# Nanobody side chains at a strand and helix site of GEO02512p1

The site on GEO02512p1, a protein from the melanogaster group, posed a mixed chemical problem. Its strands, loops and helix placed flexible, positively charged side chains beside nonpolar ones, so a binder had to cover hydrophobic surface without leaving buried charges or backbone groups unpaired. Every structure and binding outcome described here was computed, and none came from experiment.

Target sequence: MANQSKTIWLLSSNLPKLRCHVRTDQPLAALLRQKYAQAFGVATESLILAFDGEKIQEEDTFDSLAMEDNDIVDVVEEC

Starting nanobody (VHH): EVQLVESGGGLVQAGGSLRLSCAASGFTFGNYDDYWYRQAPGKQRVVVASISSGGSTWYSNSVKGRFTISRDNAKNTVYLQMNSLKPEDTAVYYCARLVDEDDDVVFHWGQGTQVTVSS

Modelled complex:
Amino acid sequence: MANQSKTIWLLSSNLPKLRCHVRTDQPLAALLRQKYAQAFGVATESLILAFDGEKIQEEDTFDSLAMEDNDIVDVVEEC
Amino acid sequence: EVQLVESGGGLVQAGGSLRLSCAASGFTFGNYDDYWYRQAPGKQRVVVASISSGGSTWYSNSVKGRFTISRDNAKNTVYLQMNSLKPEDTAVYYCARLVDEDDDVVFHWGQGTQVTVSS
């Protein structure tokens, strides 16, 4: 049984939402920051990611957060 | 081979309007997330508008209320209606289409179309 890939959306207040195709058993945080930076030219180190109002930790996966296909991850730039 | 071709750019006076088109070809059948970027002289390319596969739209603050993105799925064409143009809108405009990848964000880009707004 191969690991599944799912769609999630990165949403921020000042940039368009970004569709991301992710594997369900892999850590999200570094990958999502890199995808967002590649798409919009922002600094990866300044990005905070949240799901359901909770900061995503470096070890969190789609599965560990109990996400569903097309769930939304909030992106916030750190001051 | 996949291809995006922009057209409709040109020289226009401030306050005028232009409609850009982006014709997509060679892509597999389906709905895509499509974007308009622009690059002003000496500046980085920035996103100004997007339309998702589901039809939701987004605009940067610099163009909101003046620009409208739309898509005609039958023609596989994305449009940017630009009204109330300002000299600050002068740029090469690029359409881009996101194709989902497991590990990467992959944008396919057009070659761009020049828009010049005279004062």

Numbering runs sequentially along each chain rather than by an antibody scheme. All changes were in the binder, and each mutant was compared with the template, the best design at that point.

## CDR1 and its partners around the target's basic residues

The first mutant, p.Asp33Tyr with p.Ser53Arg, was computed to be strongly unfavorable. Binder Asp33 had formed a salt bridge with target Arg19, and binder Ser53 a hydrogen bond to it. The mutant could not be placed reliably. Removing an acid while adding a positive charge near arginine was a plausible cause.

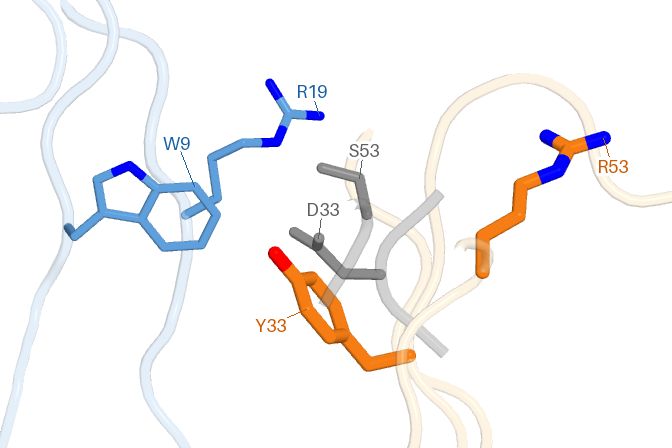
The p.Asp33Tyr and p.Ser53Arg changes near target Trp9 and Arg19, with old side chains gray, new ones orange and target residues blue. Each close-up shows one of several predicted models, with close polar atoms joined by dashes; the description keeps to bonds found in a majority of the models.

Pairing p.Asp33Met with p.Asp104Ser was also computed to be strongly unfavorable, with no dependable binding geometry. Methionine could not replace the salt bridge to target Arg19, although altering binder Asp104, whose backbone had bonded to target Lys35, may have contributed.

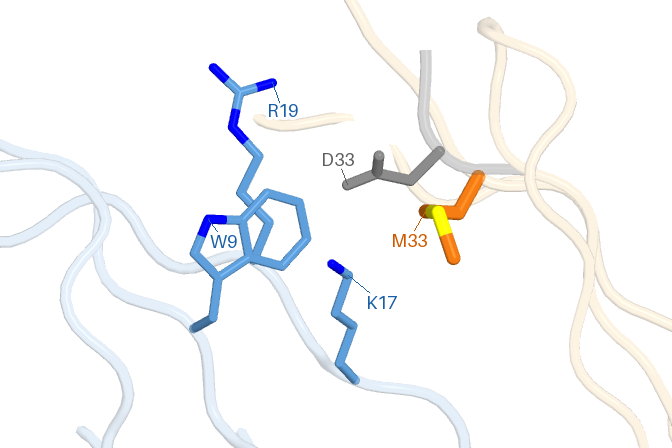
The p.Asp33Met change near target Trp9, Lys17 and Arg19.

The combination of p.Ser53His and p.Phe107Tyr was computed to be unfavorable. Histidine traded serine's hydrogen bond to target Arg19 for packing against Arg19 and Trp9, while tyrosine still rested on target Ala39. The backbone of binder Asn31 gained a bond to Arg19, so the contacts offered no clear explanation.

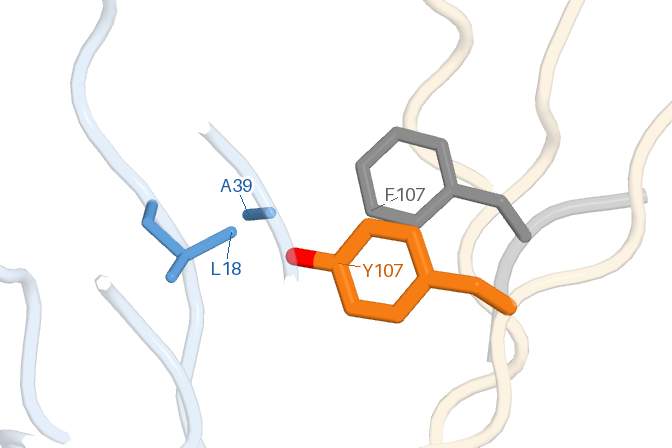
The p.Phe107Tyr change beside target Leu18 and Ala39.

## The target's Pro16 loop and adjoining strand

For p.Tyr35Asp with p.Ser50Met, the computed effect was strongly unfavorable. Both original residues had lain against target Pro16, and the mutant's placement was uncertain. A carboxylate probably suited that nonpolar ring poorly, and methionine may have crowded it.

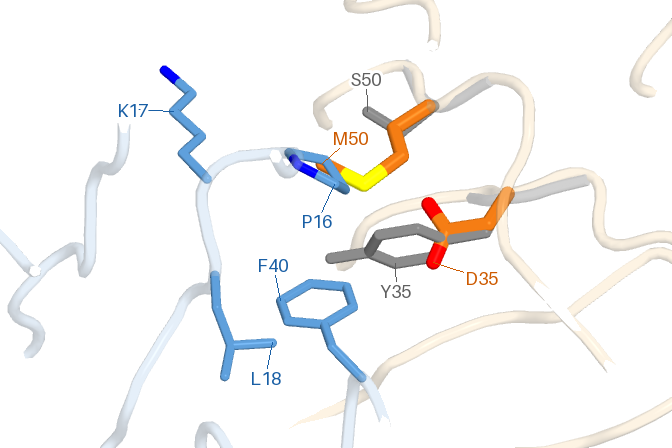
The p.Tyr35Asp and p.Ser50Met mutant laid onto the earlier pose, near target Pro16, Lys17, Leu18 and Phe40.

On its own, p.Ser52Tyr was computed to be favorable and became the template. Serine had only grazed target Lys17, whereas tyrosine packed against target Trp9 and Lys17 and hydrogen-bonded to the lysine's backbone. Its longer reach apparently outweighed the packing lost between binder Ser50 and target Pro16, and between binder Trp58 and target Asn14.

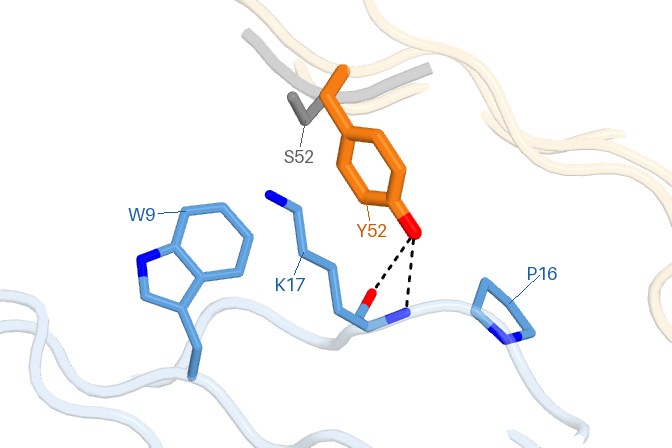
The p.Ser52Tyr change beside target Trp9, Pro16 and Lys17.

A mutant carrying p.Asp33Tyr and p.Val105Gln was computed to be strongly unfavorable. It removed the acid paired with target Arg19 and put a polar amide where valine had touched target Lys35 and Gln38. No trustworthy pose emerged, and either change could have been responsible.

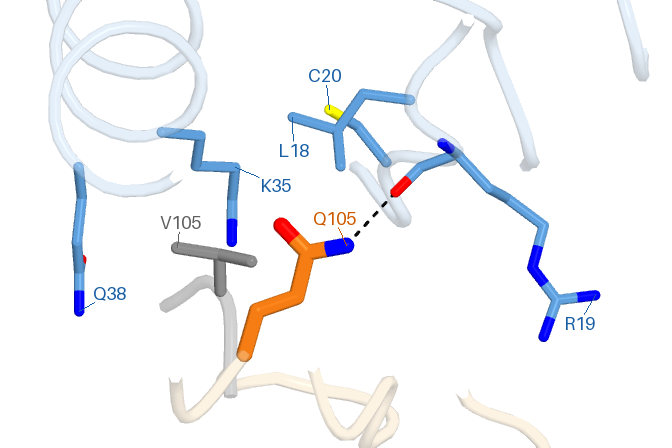
The p.Val105Gln change near target Arg19, Cys20, Lys35 and Gln38.

Together, p.Tyr52Ser and p.Asp100Asn were computed to be unfavorable. Serine gave up the tyrosine's contacts. Binder Asp100 had hydrogen-bonded with target His21 and formed a salt bridge with target Lys35, while neutral asparagine merely packed against target Arg19 and His21. Backbone bonds from CDR3 to Lys35 also disappeared.

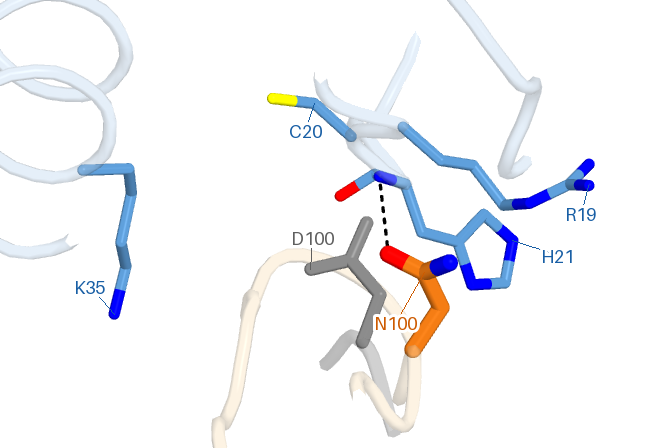
The p.Asp100Asn change among target Arg19, Cys20, His21 and Lys35.

## CDR1 over target Arg19

The pair p.Phe29Ser and p.Asn31Trp was computed to be favorable, and both entered the template. Neither original residue had held a steady contact, nor did the new serine, but tryptophan lay against target Arg19, as aromatic faces often do with arginine. Binder Asp104 gained a salt bridge to target Lys35, while binder Ser53 and Leu98 let go of Arg19. The separate contributions of the changes were unresolved.

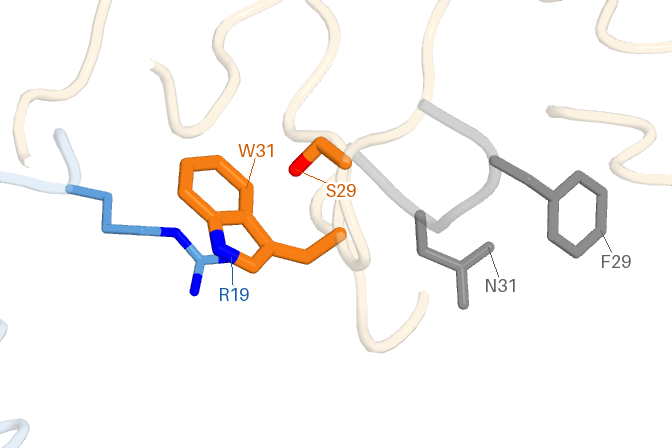
The p.Asn31Trp and p.Phe29Ser changes, with target Arg19.

The single change p.Trp31Ile was computed to be unfavorable. Isoleucine scarcely reached target Arg19, and renewed contacts there from binder Ser53 and Asp100 did not compensate. This suggested that the broad ring mattered more than hydrophobicity alone.

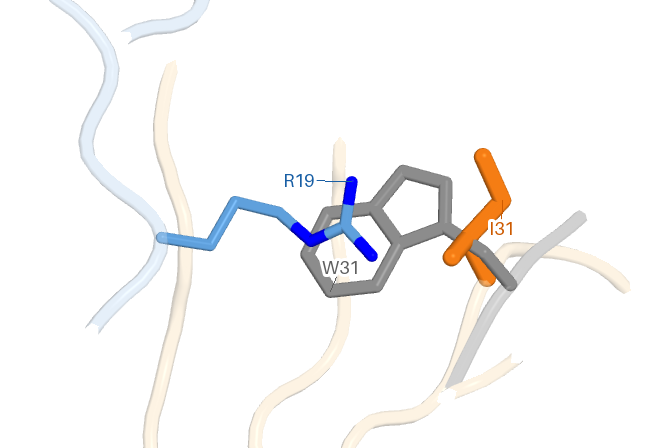
The p.Trp31Ile change beside target Arg19.

## CDR2 and CDR3 on either side of the strand

Combining p.Ser50Ile with p.Asp103Ser was computed to be strongly unfavorable. Isoleucine packed against target Pro16 more closely than serine had, but binder Tyr35 and Val47 lost that proline, and Tyr35 lost its bond to the backbone of target Lys17. The added bulk may have displaced them. Binder position 103 also surrendered its hydrogen bond to target Ser5.

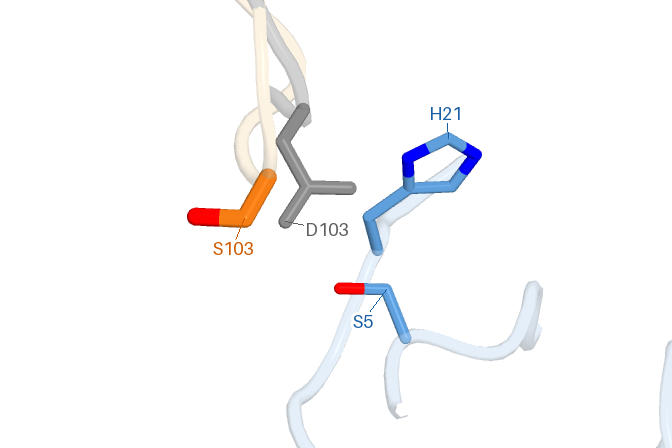
The p.Asp103Ser change near target Ser5 and His21.

With p.Tyr52Ser and p.Val105Pro, the computed outcome was unfavorable. Proline kept valine's contacts with target Cys20 and His21 and added Arg19, but serine left target Trp9 and only brushed Lys17. Loss of the ring seemed the likelier cost, though proline could also have strained CDR3.

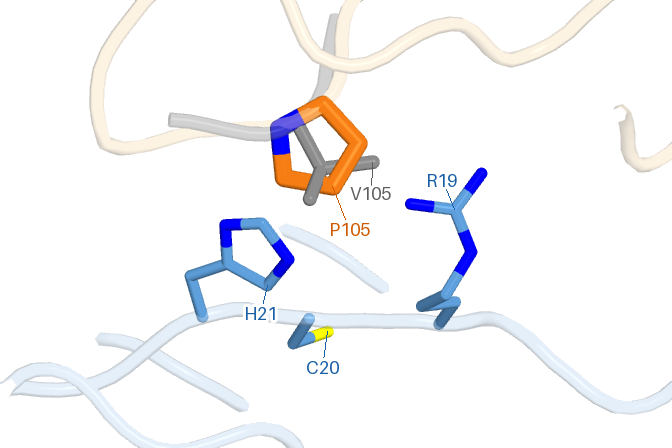
The p.Val105Pro change beside target Arg19, Cys20 and His21.

By itself, p.Phe107Ile was computed to be strongly unfavorable. Phenylalanine had spanned target Leu18 on the strand and Ala39 on the helix, whereas isoleucine touched only the helix, at Gln38 and Ala39. The salt bridge from binder Asp104 to target Lys35 also vanished, suggesting that the ring helped seat CDR3.

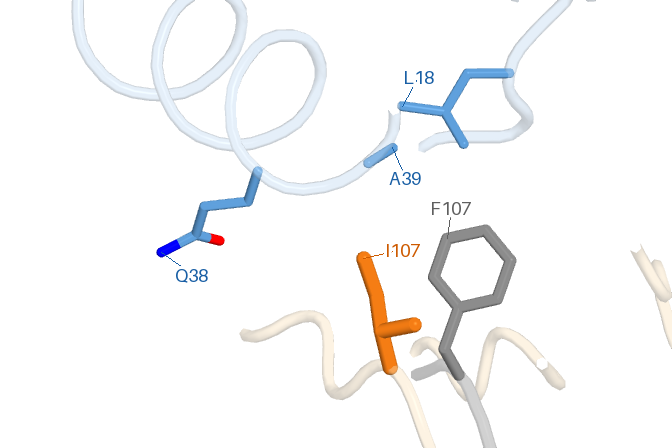
The p.Phe107Ile change among target Leu18, Gln38 and Ala39.

## The binder face opposite target Pro16 and Arg19

The mutant with p.Asp33Trp and p.Ser50Val was computed to be strongly unfavorable, and its position on the target was unresolved. Tryptophan could not supply the charge that had paired with target Arg19, and valine added branching where serine had just skimmed target Pro16. Either could have disturbed the fit.

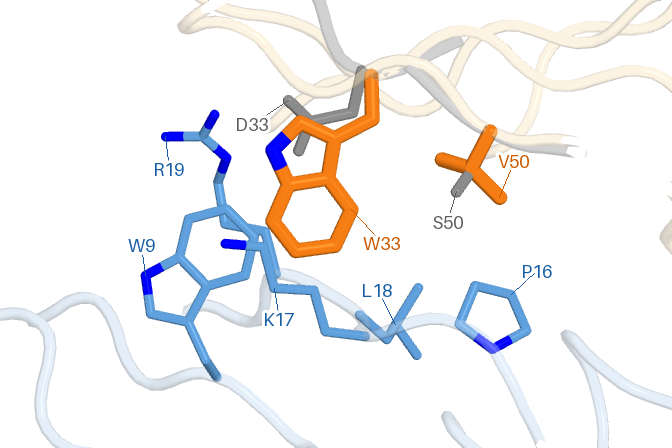
The p.Asp33Trp and p.Ser50Val mutant laid onto the earlier pose, near target Trp9, Pro16 and Arg19.

Alone, p.Tyr35Leu was computed to be strongly unfavorable. Tyrosine had covered target Pro16 and Phe40 while hydrogen-bonding to the backbone of target Lys17. Leucine, shorter and without a hydroxyl, kept only a glancing contact with the proline and apparently filled neither role.

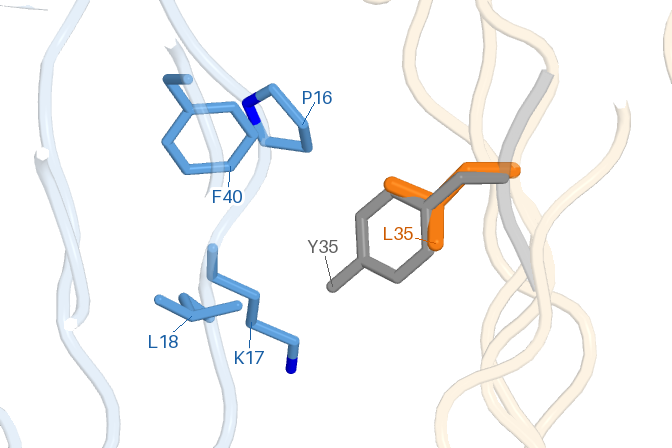
The p.Tyr35Leu change among target Pro16, Lys17, Leu18 and Phe40.

## CDR3 along the target's strand backbone

The changes p.Tyr52Phe and p.Val105Thr were computed to be favorable together and were carried forward. Phenylalanine kept the packing against target Trp9 and Lys17 without tyrosine's hydrogen bond. Threonine, shaped like valine but bearing a hydroxyl, retained target Cys20 and His21 and bonded to the backbone of target Arg19, while its own backbone bonded to target Lys35. Binder Leu98 and Asp100 gained packing too. These gains plausibly helped, but neither change was tested alone.

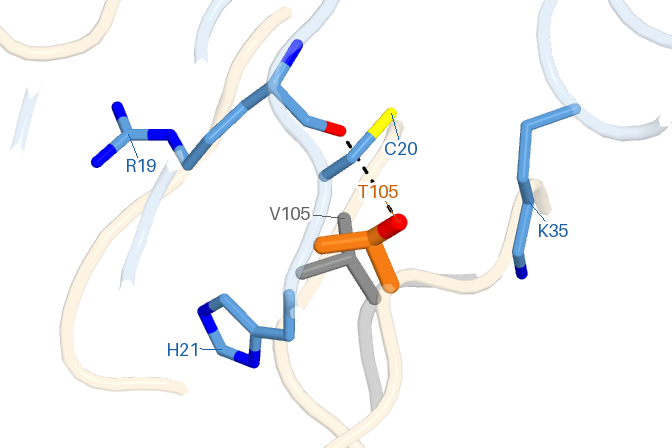
The p.Val105Thr change among target Arg19, Cys20, His21 and Lys35.

A strongly unfavorable result was computed for p.Leu98Ile with p.Asp100Tyr. Isoleucine lost leucine's contact with target Arg19. Tyrosine kept aspartate's contact with target His21 and bonded to the Arg19 backbone, but binder Thr105 lost its hold on both residues. The ring may have competed for the same stretch of strand.

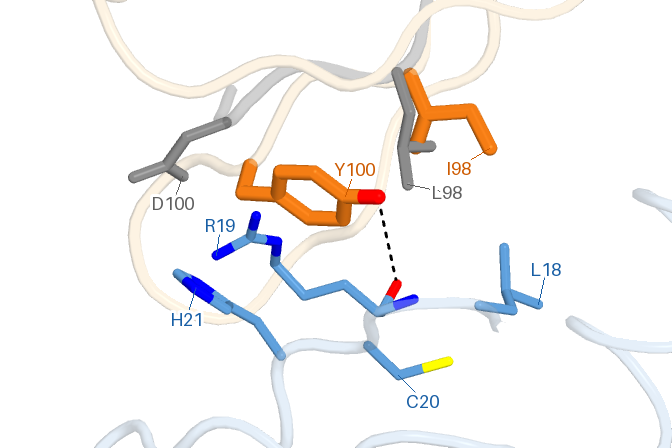
The p.Asp100Tyr and p.Leu98Ile changes along target Leu18, Arg19, Cys20 and His21.

## The binder's aromatic residues around the target loop

Repeated on the newer template, p.Tyr35Leu was computed to be unfavorable. Leucine again lost target Phe40 and the Lys17 backbone bond and hardly met Pro16. A new hydrogen bond from binder Asp100 to target His21 did not make up the difference.

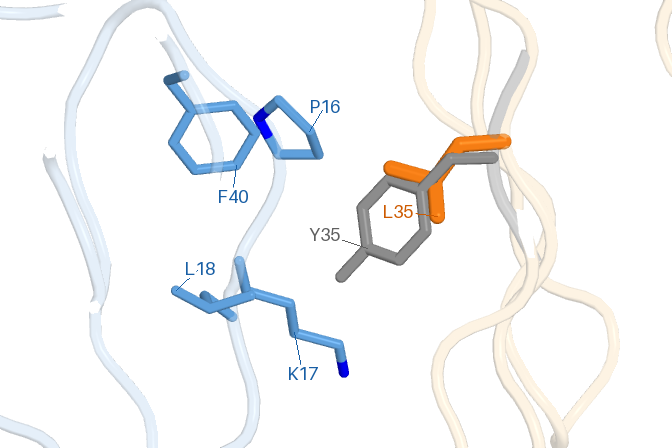
The p.Tyr35Leu change near target Pro16, Lys17, Leu18 and Phe40.

The change p.Phe52Asp was computed to be roughly neutral, so the template kept phenylalanine. Aspartate lost target Trp9 but stayed against Lys17 and formed a salt bridge with it, while binder Ser53 regained its bond to target Arg19. Polar contacts seemed to offset the missing ring.

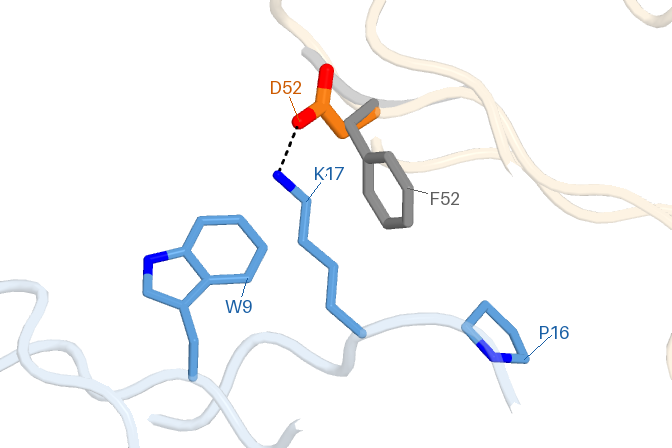
The p.Phe52Asp change beside target Trp9, Pro16 and Lys17.

Joining p.Trp58Tyr to p.Phe107Leu was computed to be strongly unfavorable. Tyrosine met target Asn14 instead of Leu15 and Pro16, while leucine lost target Leu18 and barely reached Ala39. Both smaller side chains gave up nonpolar packing, so the cost may have been shared.

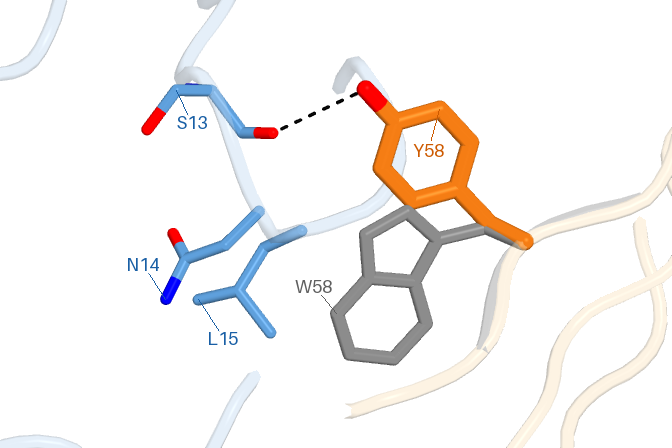
The p.Trp58Tyr change near target Ser13, Asn14 and Leu15, with the old binder laid onto the new pose.

## The whole interface

The best design carried p.Phe29Ser, p.Asn31Trp, p.Ser52Phe and p.Val105Thr. It was computed to be far more favorable than the start, with a confidently predicted interface.

Final sequence: EVQLVESGGGLVQAGGSLRLSCAASGFTSGWYDDYWYRQAPGKQRVVVASIFSGGSTWYSNSVKGRFTISRDNAKNTVYLQMNSLKPEDTAVYYCARLVDEDDDTVFHWGQGTQVTVSS

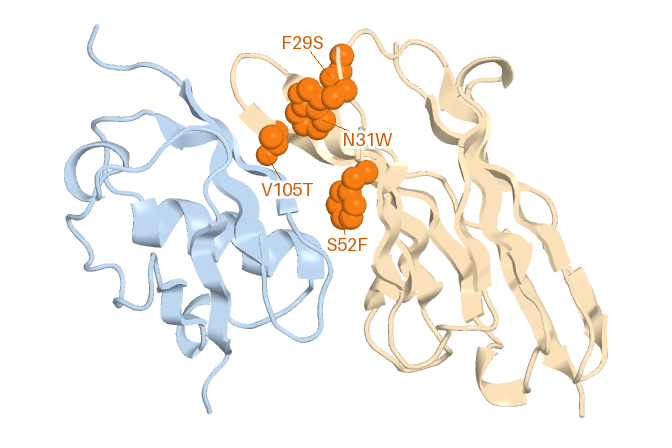
The final complex, with the target pale blue, the binder pale orange and side chains that differ from the start as orange spheres.

The predictions favored aromatic residues around a polar grip on the target's strand. Single changes supported binder Tyr35 against target Pro16, Phe40 and the Lys17 backbone, binder Phe107 across target Leu18 and Ala39, and binder Trp31 on target Arg19. Binder position 52 did best when it engaged target Lys17, through either a ring or an acid.

Evidence from paired changes was less direct. It favored binder Asp33 opposite target Arg19, Thr105 of the binder along the strand backbone, and binder Trp58 over target Leu15 and Pro16. Every mutant lacking Asp33 also lacked a reliable pose. The predictions argued most clearly against aliphatic replacements at binder positions 31, 35 and 107, and more tentatively against removing the charge at 33 or adding bulk at 50 and 100, where new contacts came with the loss of neighboring ones.